A lone aspartate on a target helix, held in a salt bridge by a lysine from the binder, is the most distinctive feature of this site. The target is a STAS/SEC14 domain-containing protein from Cytophagales, and the chain shown may be only one of its domains. The binder is an 89-residue helical miniprotein.

Target sequence: MTTQKIYESKYQRIFLDQSNAIMHNEWMEDSIQMDEEDFKSELLHLVRCVAENPVERQLIDTLNFRFIVSPQLQAWTDVEVTKKNKMNGVKKVALIMPQEYITQLSVQQALSEKEAKSLDTRFFSDMEEAKGWLLD

Starting binder sequence: MSVLVKFKLYFVEIMDKFRKGELTAEETIELLTSFLMEHAKSEEERKLIREQRAELLRLHKEDPAPESFINFMKEFYAKMVSVLKKRQQ

Backbone model:
């Protein structure tokens, strides 16, 4: 088996593909129930997963993500999540975009922050294209 | 369907109309804050919603750029989601 689920909550699942050094988190429709504190808590779990299982590649699946990331929370994410994952080896990030436009804008803005700019980041609507790019 | 979920779905709808030019910033604020007022359960909530409405109008008047307005609205979203989530018990 090439992937292993290493974390699950009602809001996201996190999978490790150790052979390809990919950390893959998948957000679920129940993210519509989250507030800001739920979002922070979930991302700190992701940070812990990356710290315990260093990877070079991240696959962020936000197709079903139902939470709008505020500008203040985008900045928090950059310092408390992106920077820390970068320190643990992450170099390439593929993000599957959410369908809702304002939600999509909010996640794109989060990945345009200071620390995120130094990562090789690309946005996709298709999972297979994202995986192909990550492994290139 | 909870008021939290209803608000989130309505917010996405109304912000999409704003972006398409179908609503002004003032109309956008009015629609979203009126929704919250209709579902408010305490005078404390009503006071907060009125304060947020006034703050959004002030911010928009001081910086009328559409991008700035969208950012003000995302901060408003975060505050109201926190309120509605805590209310769900």
């Amino acid at each position: 088996m090439t992937t292993q689920k290493i974390y699950e909550s009602k809001y996201q699942r996190i999978f490790l593909d150790q052979s390809n050094a990919i950390m893959h988190n998948e957000w679920m429709e129940d993210s519509i129930q989250m507030d800001e504190e739920d979002f922070k808590s979930e991302l700190l779990h992701l940070v812990r997963c990356v710290a315990e299982n260093p990877v070079e590649r991240q696959l962020i699946d936000t197709l079903n993500f139902r939470f709008i990331v505020s500008p203040q929370l985008q900045a928090w994410t950059d310092v408390e999540v992106t920077k820390k994952n970068k320190m643990n080896g992450v170099k390439k990030v593929a993000l599957i975009m959410p369908q809702e436009y304002i939600t999509q804008l909010s996640v794109q803005q989060a990945l345009s922050e200071k620390e995120a700019k130094s990562l090789d980041t690309r946005f996709f609507s298709d999972m297979e294209e994202a995986k192909g790019w990550l492994l290139d | 369907m909870s008021v939290l979920v209803k608000f989130k779905l309505y917010f996405v709808e109304i912000m999409d109309k704003f972006r398409k030019g179908e609503l002004t910033a003032e109309e956008t604020i009015e629609l979203l804050t009126s929704f919250l007022m209709e579902h408010a359960k305490s005078e404390e909530e009503r006071k907060l919603i009125r304060e947020q409405r006034a703050e959004l109008l002030r911010l928009h008047k001081e910086d009328p750029a559409p991008e700035s307005f969208i950012n003000f609205m995302k901060e408003f979203y975060a505050k109201m989601v926190s309120v509605l989530k805590k209310r769900q018990q």

That aspartate is the target's Asp38. Around it the target offers exposed backbone at Ile32, Gln33 and Met34, and a second acid, Asp35. Further along lies a greasier patch built from Ile68, Pro71, Ile102 and Leu105. Two binder helices cover the site. The first places Leu4 on Gln33, Val5, Lys8 and Leu9 on Ile32, and Phe11 on Ile68 and Ile102. The fourth runs from Asn71, beside the target's Pro71, to Lys85, which pairs with Asp38. All the structures here are models and every effect on binding is an estimate from them; none has been tested at the bench.

## Leu4→Ser

Following Leu4→Ser, this binder is predicted to bind the target much more weakly than the parent sequence, which stays unchanged. Leu4 sits near the start of the first helix and packs against the target's Gln33. The model does not settle on a position for the serine, so its own contacts cannot be read. A likely reason for the loss is size: serine is small and polar, and has little surface to replace leucine's packing.

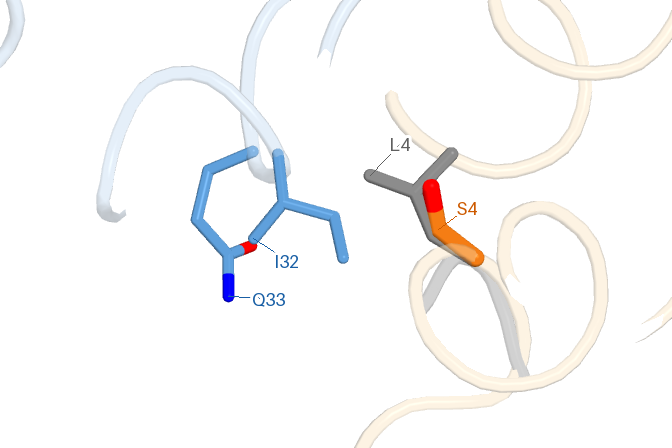
Close-up of Leu4→Ser laid onto the earlier design's pose, with the old side chain in gray, the new one in orange and the target's Ile32 and Gln33 in blue. Each close-up shows one of several predicted models, with close polar atoms joined by dashes; the text counts only contacts that most of the models share.

## Lys85→Arg

The complex formed by the target and the binder bearing Lys85→Arg is likely much looser than with the parent sequence, so lysine stays. In the parent, Lys85, late in the fourth helix, hydrogen-bonds to the backbone of the target's Gln33, packs on Asp35 and forms the salt bridge with Asp38. Arginine keeps the first two and adds a hydrogen bond to the backbone of Met34, but the salt bridge is gone. Binder residues Leu4, Val5 and Asn71 also lose their packing, while Ile70 gains a contact with the target's Tyr101. Positive charge alone is apparently not enough; the larger arginine seems not to reproduce lysine's pairing.

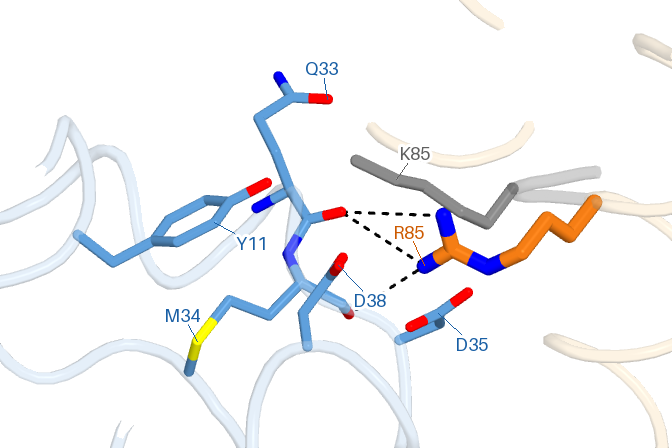
Close-up of Lys85→Arg with the target's Tyr11, Gln33, Met34, Asp35 and Asp38.

## Lys85→Ile

Against the parent sequence, the Lys85→Ile variant is predicted to lose heavily on affinity, and it is not carried forward. Isoleucine still packs on the target's Asp35, but the hydrogen bond to Gln33 and the salt bridge to Asp38 both disappear. Elsewhere the binder's Leu4 and Val5 lose their packing and Glu75 loses its hydrogen bond to the backbone of Gln72, against one new contact between Ile70 and the target's Leu105. The inference is simple: an uncharged, greasy side chain cannot answer an acid.

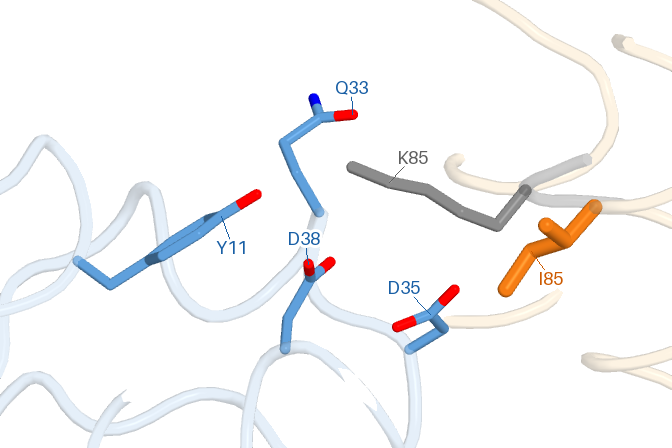
Close-up of Lys85→Ile with the target's Tyr11, Gln33, Asp35 and Asp38.

## Leu4→Val

Following Leu4→Val, this binder is expected to bind the target much more weakly, and the parent sequence keeps its leucine. Valine is as hydrophobic in character as leucine but shorter, and in the model it makes no lasting contact with the target. The binder's Val5 and Val81 also lose their packing on Ile32 and Asp35, while Ile70 picks up Leu105. Valine's shorter reach probably explains the missing contact with Gln33.

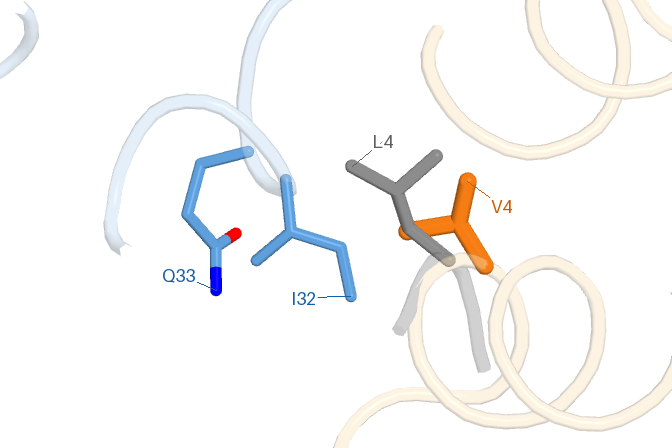
Close-up of Leu4→Val with the target's Ile32 and Gln33.

## Ala78→Pro

The complex formed by the target and the binder bearing Ala78→Pro is likely much looser than with the parent sequence, and alanine is retained. Ala78 lies within the fourth helix and only grazes the target's Ser70. Proline actually touches more, packing on Glu36 and Ser70, and Lys85 gains a salt bridge with Asp35. Yet the binder's Leu4, Val5 and Asn71 all lose their contacts. Proline is a poor fit inside a helix, so a disturbed helix may outweigh the local gain.

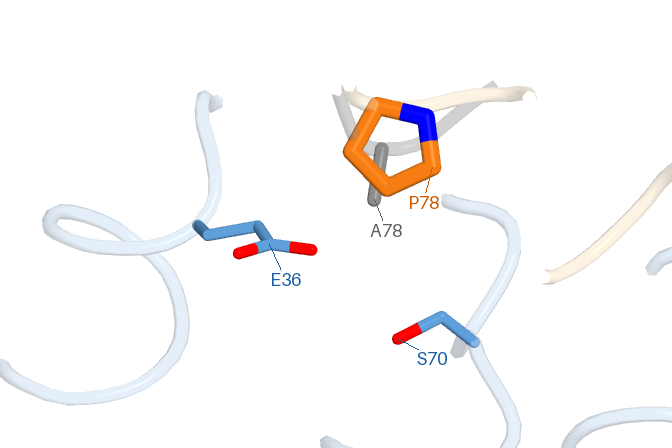
Close-up of Ala78→Pro with the target's Glu36 and Ser70.

## Lys85→Asn

Against the parent sequence, the Lys85→Asn variant is predicted to lose on affinity by a wide margin, so Lys85 remains. Asparagine forms a hydrogen bond with the target's Asp35, but the bond to the backbone of Gln33 and the salt bridge with Asp38 are lost. Contacts from the binder's Leu4, Val5 and Asn71 go too. Asparagine is polar but neutral and shorter than lysine, which plausibly leaves Asp38 without a partner.

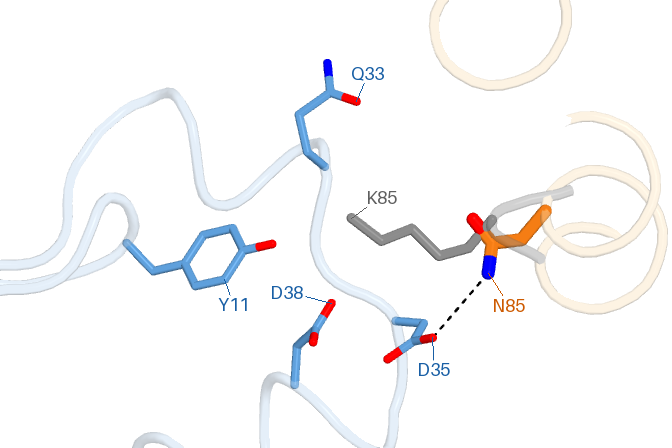
Close-up of Lys85→Asn with the target's Tyr11, Gln33, Asp35 and Asp38.

## Ala65→Asp

Following Ala65→Asp, this binder is predicted to bind the target more strongly, and the mutation joins the parent sequence. Residue 65 sits in a loop of the binder, away from the interface, and neither alanine nor aspartate makes a steady contact with the target. The contacts therefore do not explain the gain; any benefit would have to be indirect.

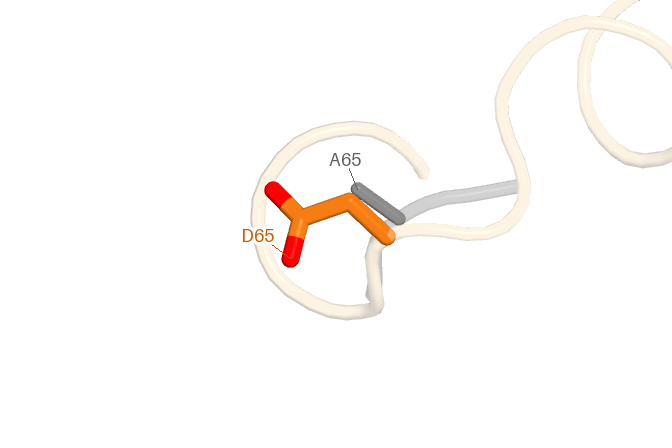
Close-up of Ala65→Asp, with no target residue near enough to be drawn.

## Lys85→Ile, with Asp65 in place

The complex formed by the target and the binder bearing Lys85→Ile is again likely much looser than with the parent sequence, which now carries Asp65 and keeps Lys85. The contacts change just as before: isoleucine packs on the target's Asp35 but gives up Gln33 and Asp38, the binder's Leu4, Val5 and Glu75 lose contacts, and Ile70 gains Leu105. The new loop residue does not appear to compensate for the missing charge.

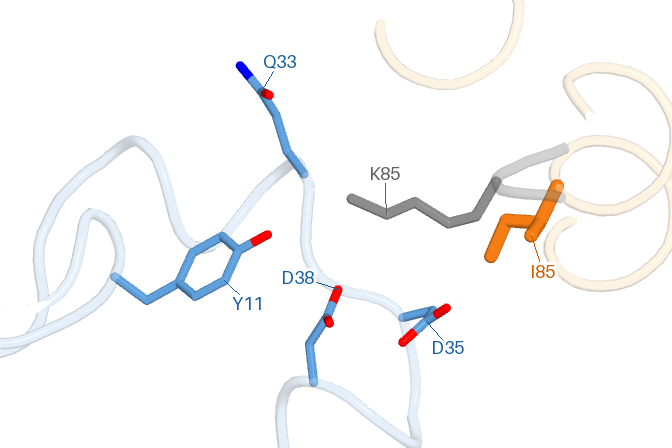
Close-up of Lys85→Ile in the Asp65 background, with the target's Tyr11, Gln33, Asp35 and Asp38.

## Leu4→His

Against the parent sequence, the Leu4→His variant is predicted to lose badly on affinity, and leucine stays. Here the new side chain does find a partner, a hydrogen bond to the backbone of the target's Gln33, in place of leucine's packing. Farther away, the binder's Tyr77 loses its hydrogen bond to the backbone of Ile68. One polar contact seems a poor exchange for a hydrophobic side chain at this spot.

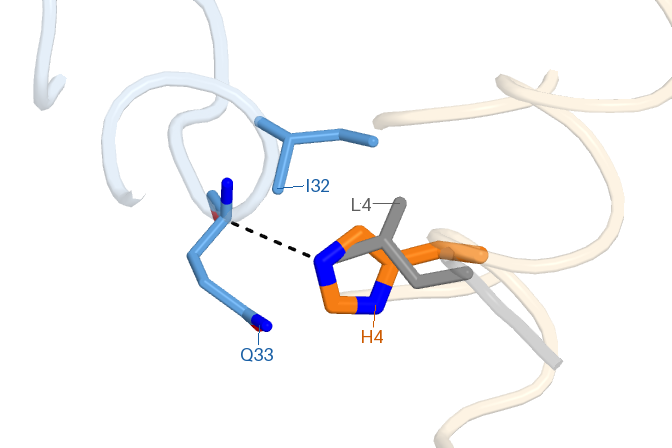
Close-up of Leu4→His with the target's Ile32 and Gln33.

## Glu75→Gln

Following Glu75→Gln, this binder is expected to bind the target more weakly, so the parent sequence keeps the glutamate. Glu75, on the fourth helix, packs on the target's Pro71 and Gln72 and hydrogen-bonds to the backbone of Gln72. Glutamine is nearly the same size and packs the same way, but its hydrogen bond goes to Gln72's side chain instead. The binder's Ala78 also gains a contact with Glu36. With shape almost unchanged, the lost negative charge is the likeliest culprit.

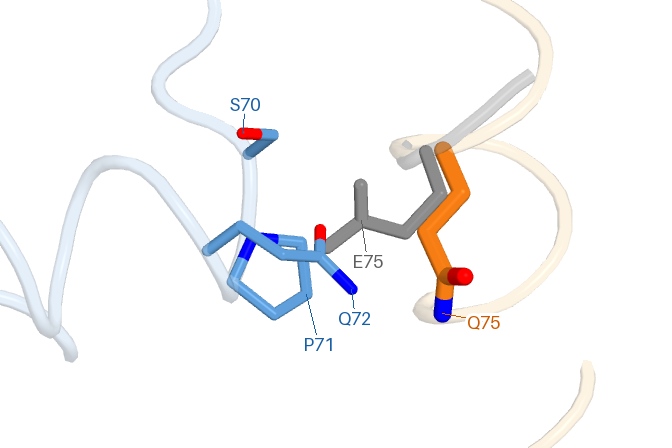
Close-up of Glu75→Gln with the target's Ser70, Pro71 and Gln72.

## Tyr77→Asn

The complex formed by the target and the binder bearing Tyr77→Asn is likely tighter than with the parent sequence, and the mutation is carried forward. This is surprising from the contacts alone. Tyr77, on the fourth helix, packs on the target's Ile68 and hydrogen-bonds to its backbone, whereas Asn77 only skims that residue. The interface gives no reason for the gain, though it does suggest that the tyrosine's contacts are dispensable.

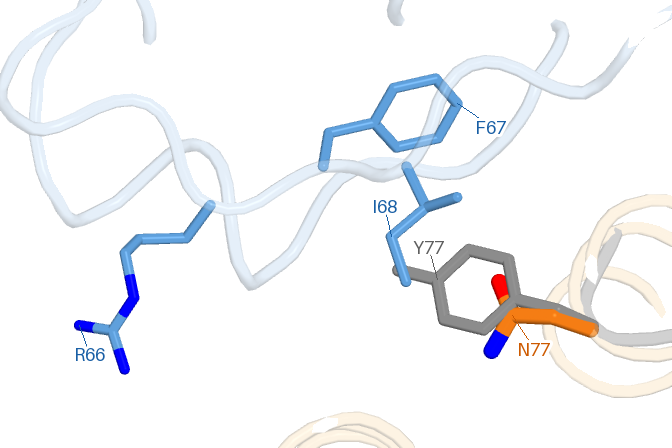
Close-up of Tyr77→Asn with the target's Arg66, Phe67 and Ile68.

## Asn71→Asp

Against the parent sequence, the Asn71→Asp variant is predicted to tie on affinity, and asparagine is kept. Asn71, near the start of the fourth helix, packs on the target's Pro71 and hydrogen-bonds to Gln109. Aspartate, almost identical in size, preserves the packing but loses the hydrogen bond. That bond therefore seems to contribute little.

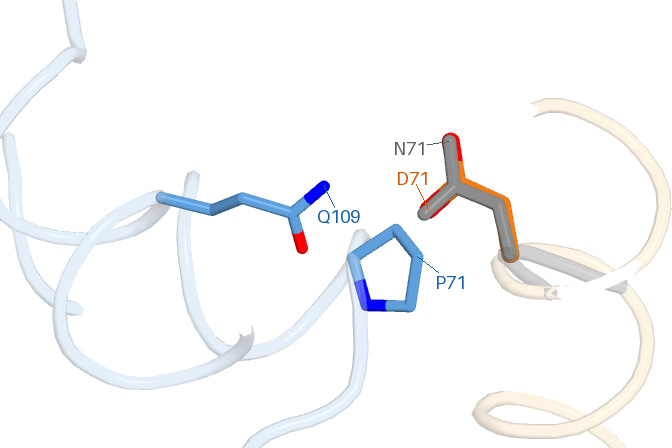
Close-up of Asn71→Asp with the target's Pro71 and Gln109.

## Glu75→Arg

Following Glu75→Arg, this binder is predicted to bind the target more weakly, and Glu75 stays in the parent sequence. Arginine still packs on the target's Pro71 but loses both its packing on Gln72 and the hydrogen bond to that residue's backbone. Reversing the charge and adding bulk both plausibly work against this contact.

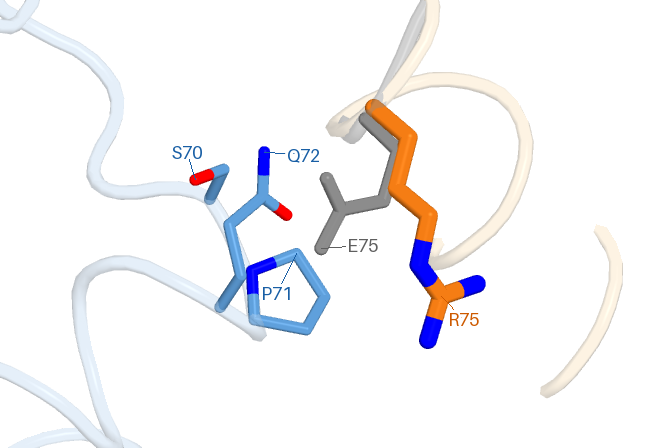
Close-up of Glu75→Arg with the target's Ser70, Pro71 and Gln72.

## Arg19→Lys

The complex formed by the target and the binder bearing Arg19→Lys is likely no different from that of the parent sequence, which keeps its arginine. Residue 19, toward the end of the first helix, packs on the target's Tyr101 either way. Both side chains are long and positively charged, which fits the unchanged prediction.

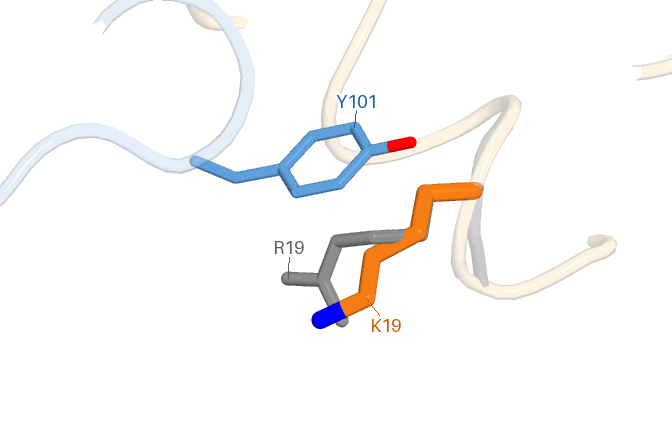
Close-up of Arg19→Lys with the target's Tyr101.

## Glu75→Lys

Against the parent sequence, the Glu75→Lys variant is expected to lose on affinity, so the glutamate remains. Lysine keeps the packing on the target's Pro71 and Gln72 but not the hydrogen bond to the Gln72 backbone, and the binder's Ala78 gains a contact with Glu36. Since packing survives, the change of charge and the missing hydrogen bond are the probable causes.

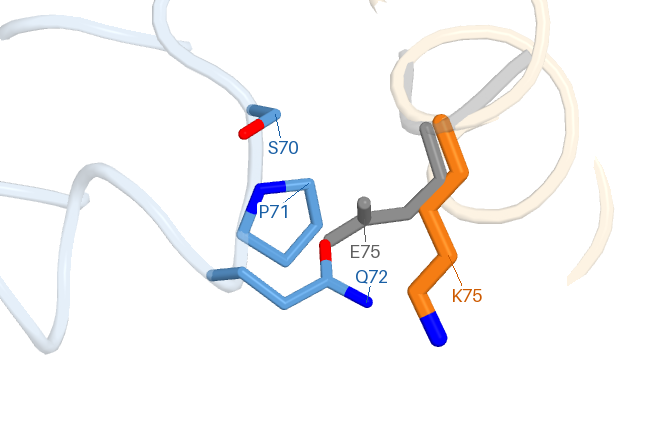
Close-up of Glu75→Lys with the target's Ser70, Pro71 and Gln72.

## Lys74→Met

Following Lys74→Met, this binder is predicted to bind the target more strongly, and methionine enters the parent sequence. Lys74, on the fourth helix, packs on the target's Ile68, Pro71 and Ile102 and hydrogen-bonds to Gln109. Methionine gives up that bond but keeps all the packing and extends it to Leu105 and Ser106, while the binder's Val12 gains Ile102. A flexible, uncharged side chain probably suits this greasy patch better than a charged one.

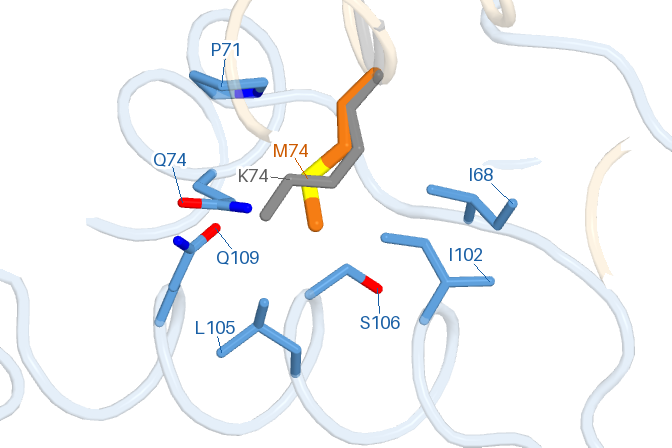
Close-up of Lys74→Met with the target's Ile68, Pro71, Gln74, Ile102, Leu105, Ser106 and Gln109.

## Val81→His

The complex formed by the target and the binder bearing Val81→His is likely looser than with the parent sequence, and valine is retained. Val81, one turn before Lys85, packs on the target's Asp35. Histidine makes no steady contact there, and the binder's Leu4 loses Gln33 as well. The bulkier, polar ring apparently does not settle where the compact valine does.

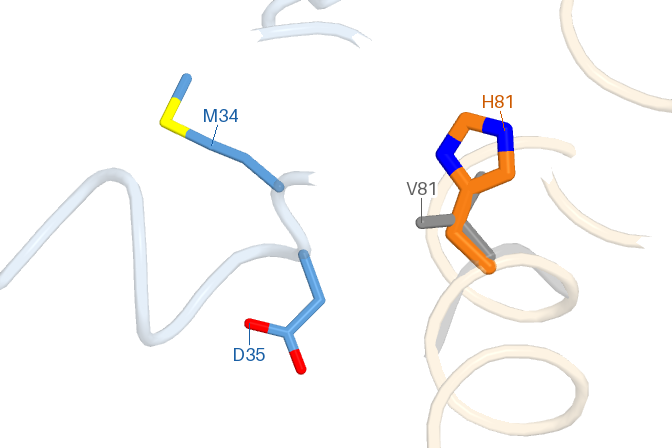
Close-up of Val81→His with the target's Met34 and Asp35.

## Ile70→Val

Against the parent sequence, the Ile70→Val variant is predicted to tie on affinity, and isoleucine stays. Ile70, at the start of the fourth helix, packs on the target's Leu105. The smaller valine only brushes Tyr101, Ile102 and Leu105. This edge of the patch seems to tolerate a little lost packing.

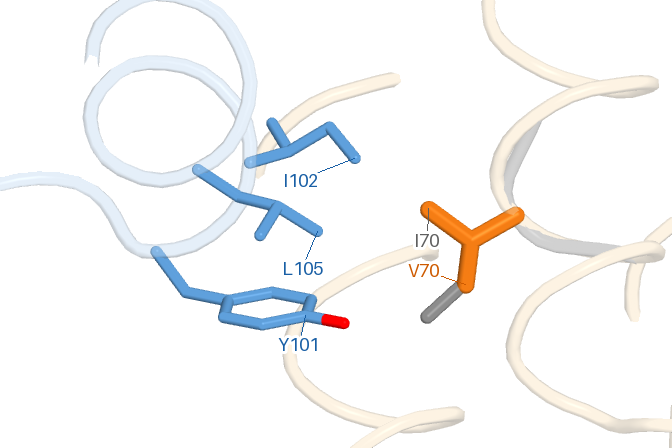
Close-up of Ile70→Val with the target's Tyr101, Ile102 and Leu105.

## The final binder and what the site asks for

The best design carries Ala65→Asp, Tyr77→Asn and Lys74→Met, and is predicted to bind far more strongly than the starting binder.

Final binder sequence: MSVLVKFKLYFVEIMDKFRKGELTAEETIELLTSFLMEHAKSEEERKLIREQRAELLRLHKEDPDPESFINFMMEFNAKMVSVLKKRQQ

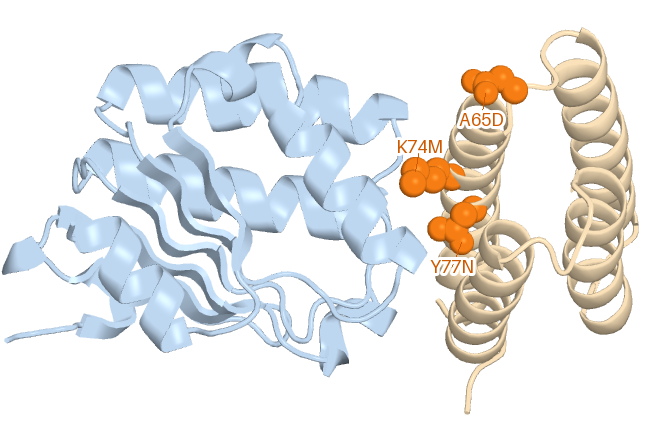
The whole final complex, with the target in pale blue, the binder in pale orange, and the side chains that differ from the start, Asp65, Met74 and Asn77, as orange spheres.

The predictions favor lysine at binder position 85, where it serves the Gln33 backbone, Asp35 and Asp38 together. Arginine, isoleucine and asparagine all lose the Asp38 salt bridge, and all fare much worse. At position 4 they favor leucine: serine, valine and histidine each fail to reproduce its packing on Gln33, even when histidine gains a hydrogen bond.

Position 75 favors a negatively charged glutamate beside the target's Pro71 and Gln72; neutral and positive replacements are both predicted to weaken binding. Position 74 favors a long, flexible hydrophobic side chain over the patch from Ile68 to Leu105, and position 81 a compact one against Asp35, though each of these rests on a single substitution. Proline at position 78, within the fourth helix, is best avoided.

Positions 19, 70 and 71 look more forgiving of close relatives. The gains at 65 and 77 are worth keeping, but the contacts do not explain them, so they make poor general rules. The first helix's other contacts, from Val5 to Met15, were never varied, and their importance remains open.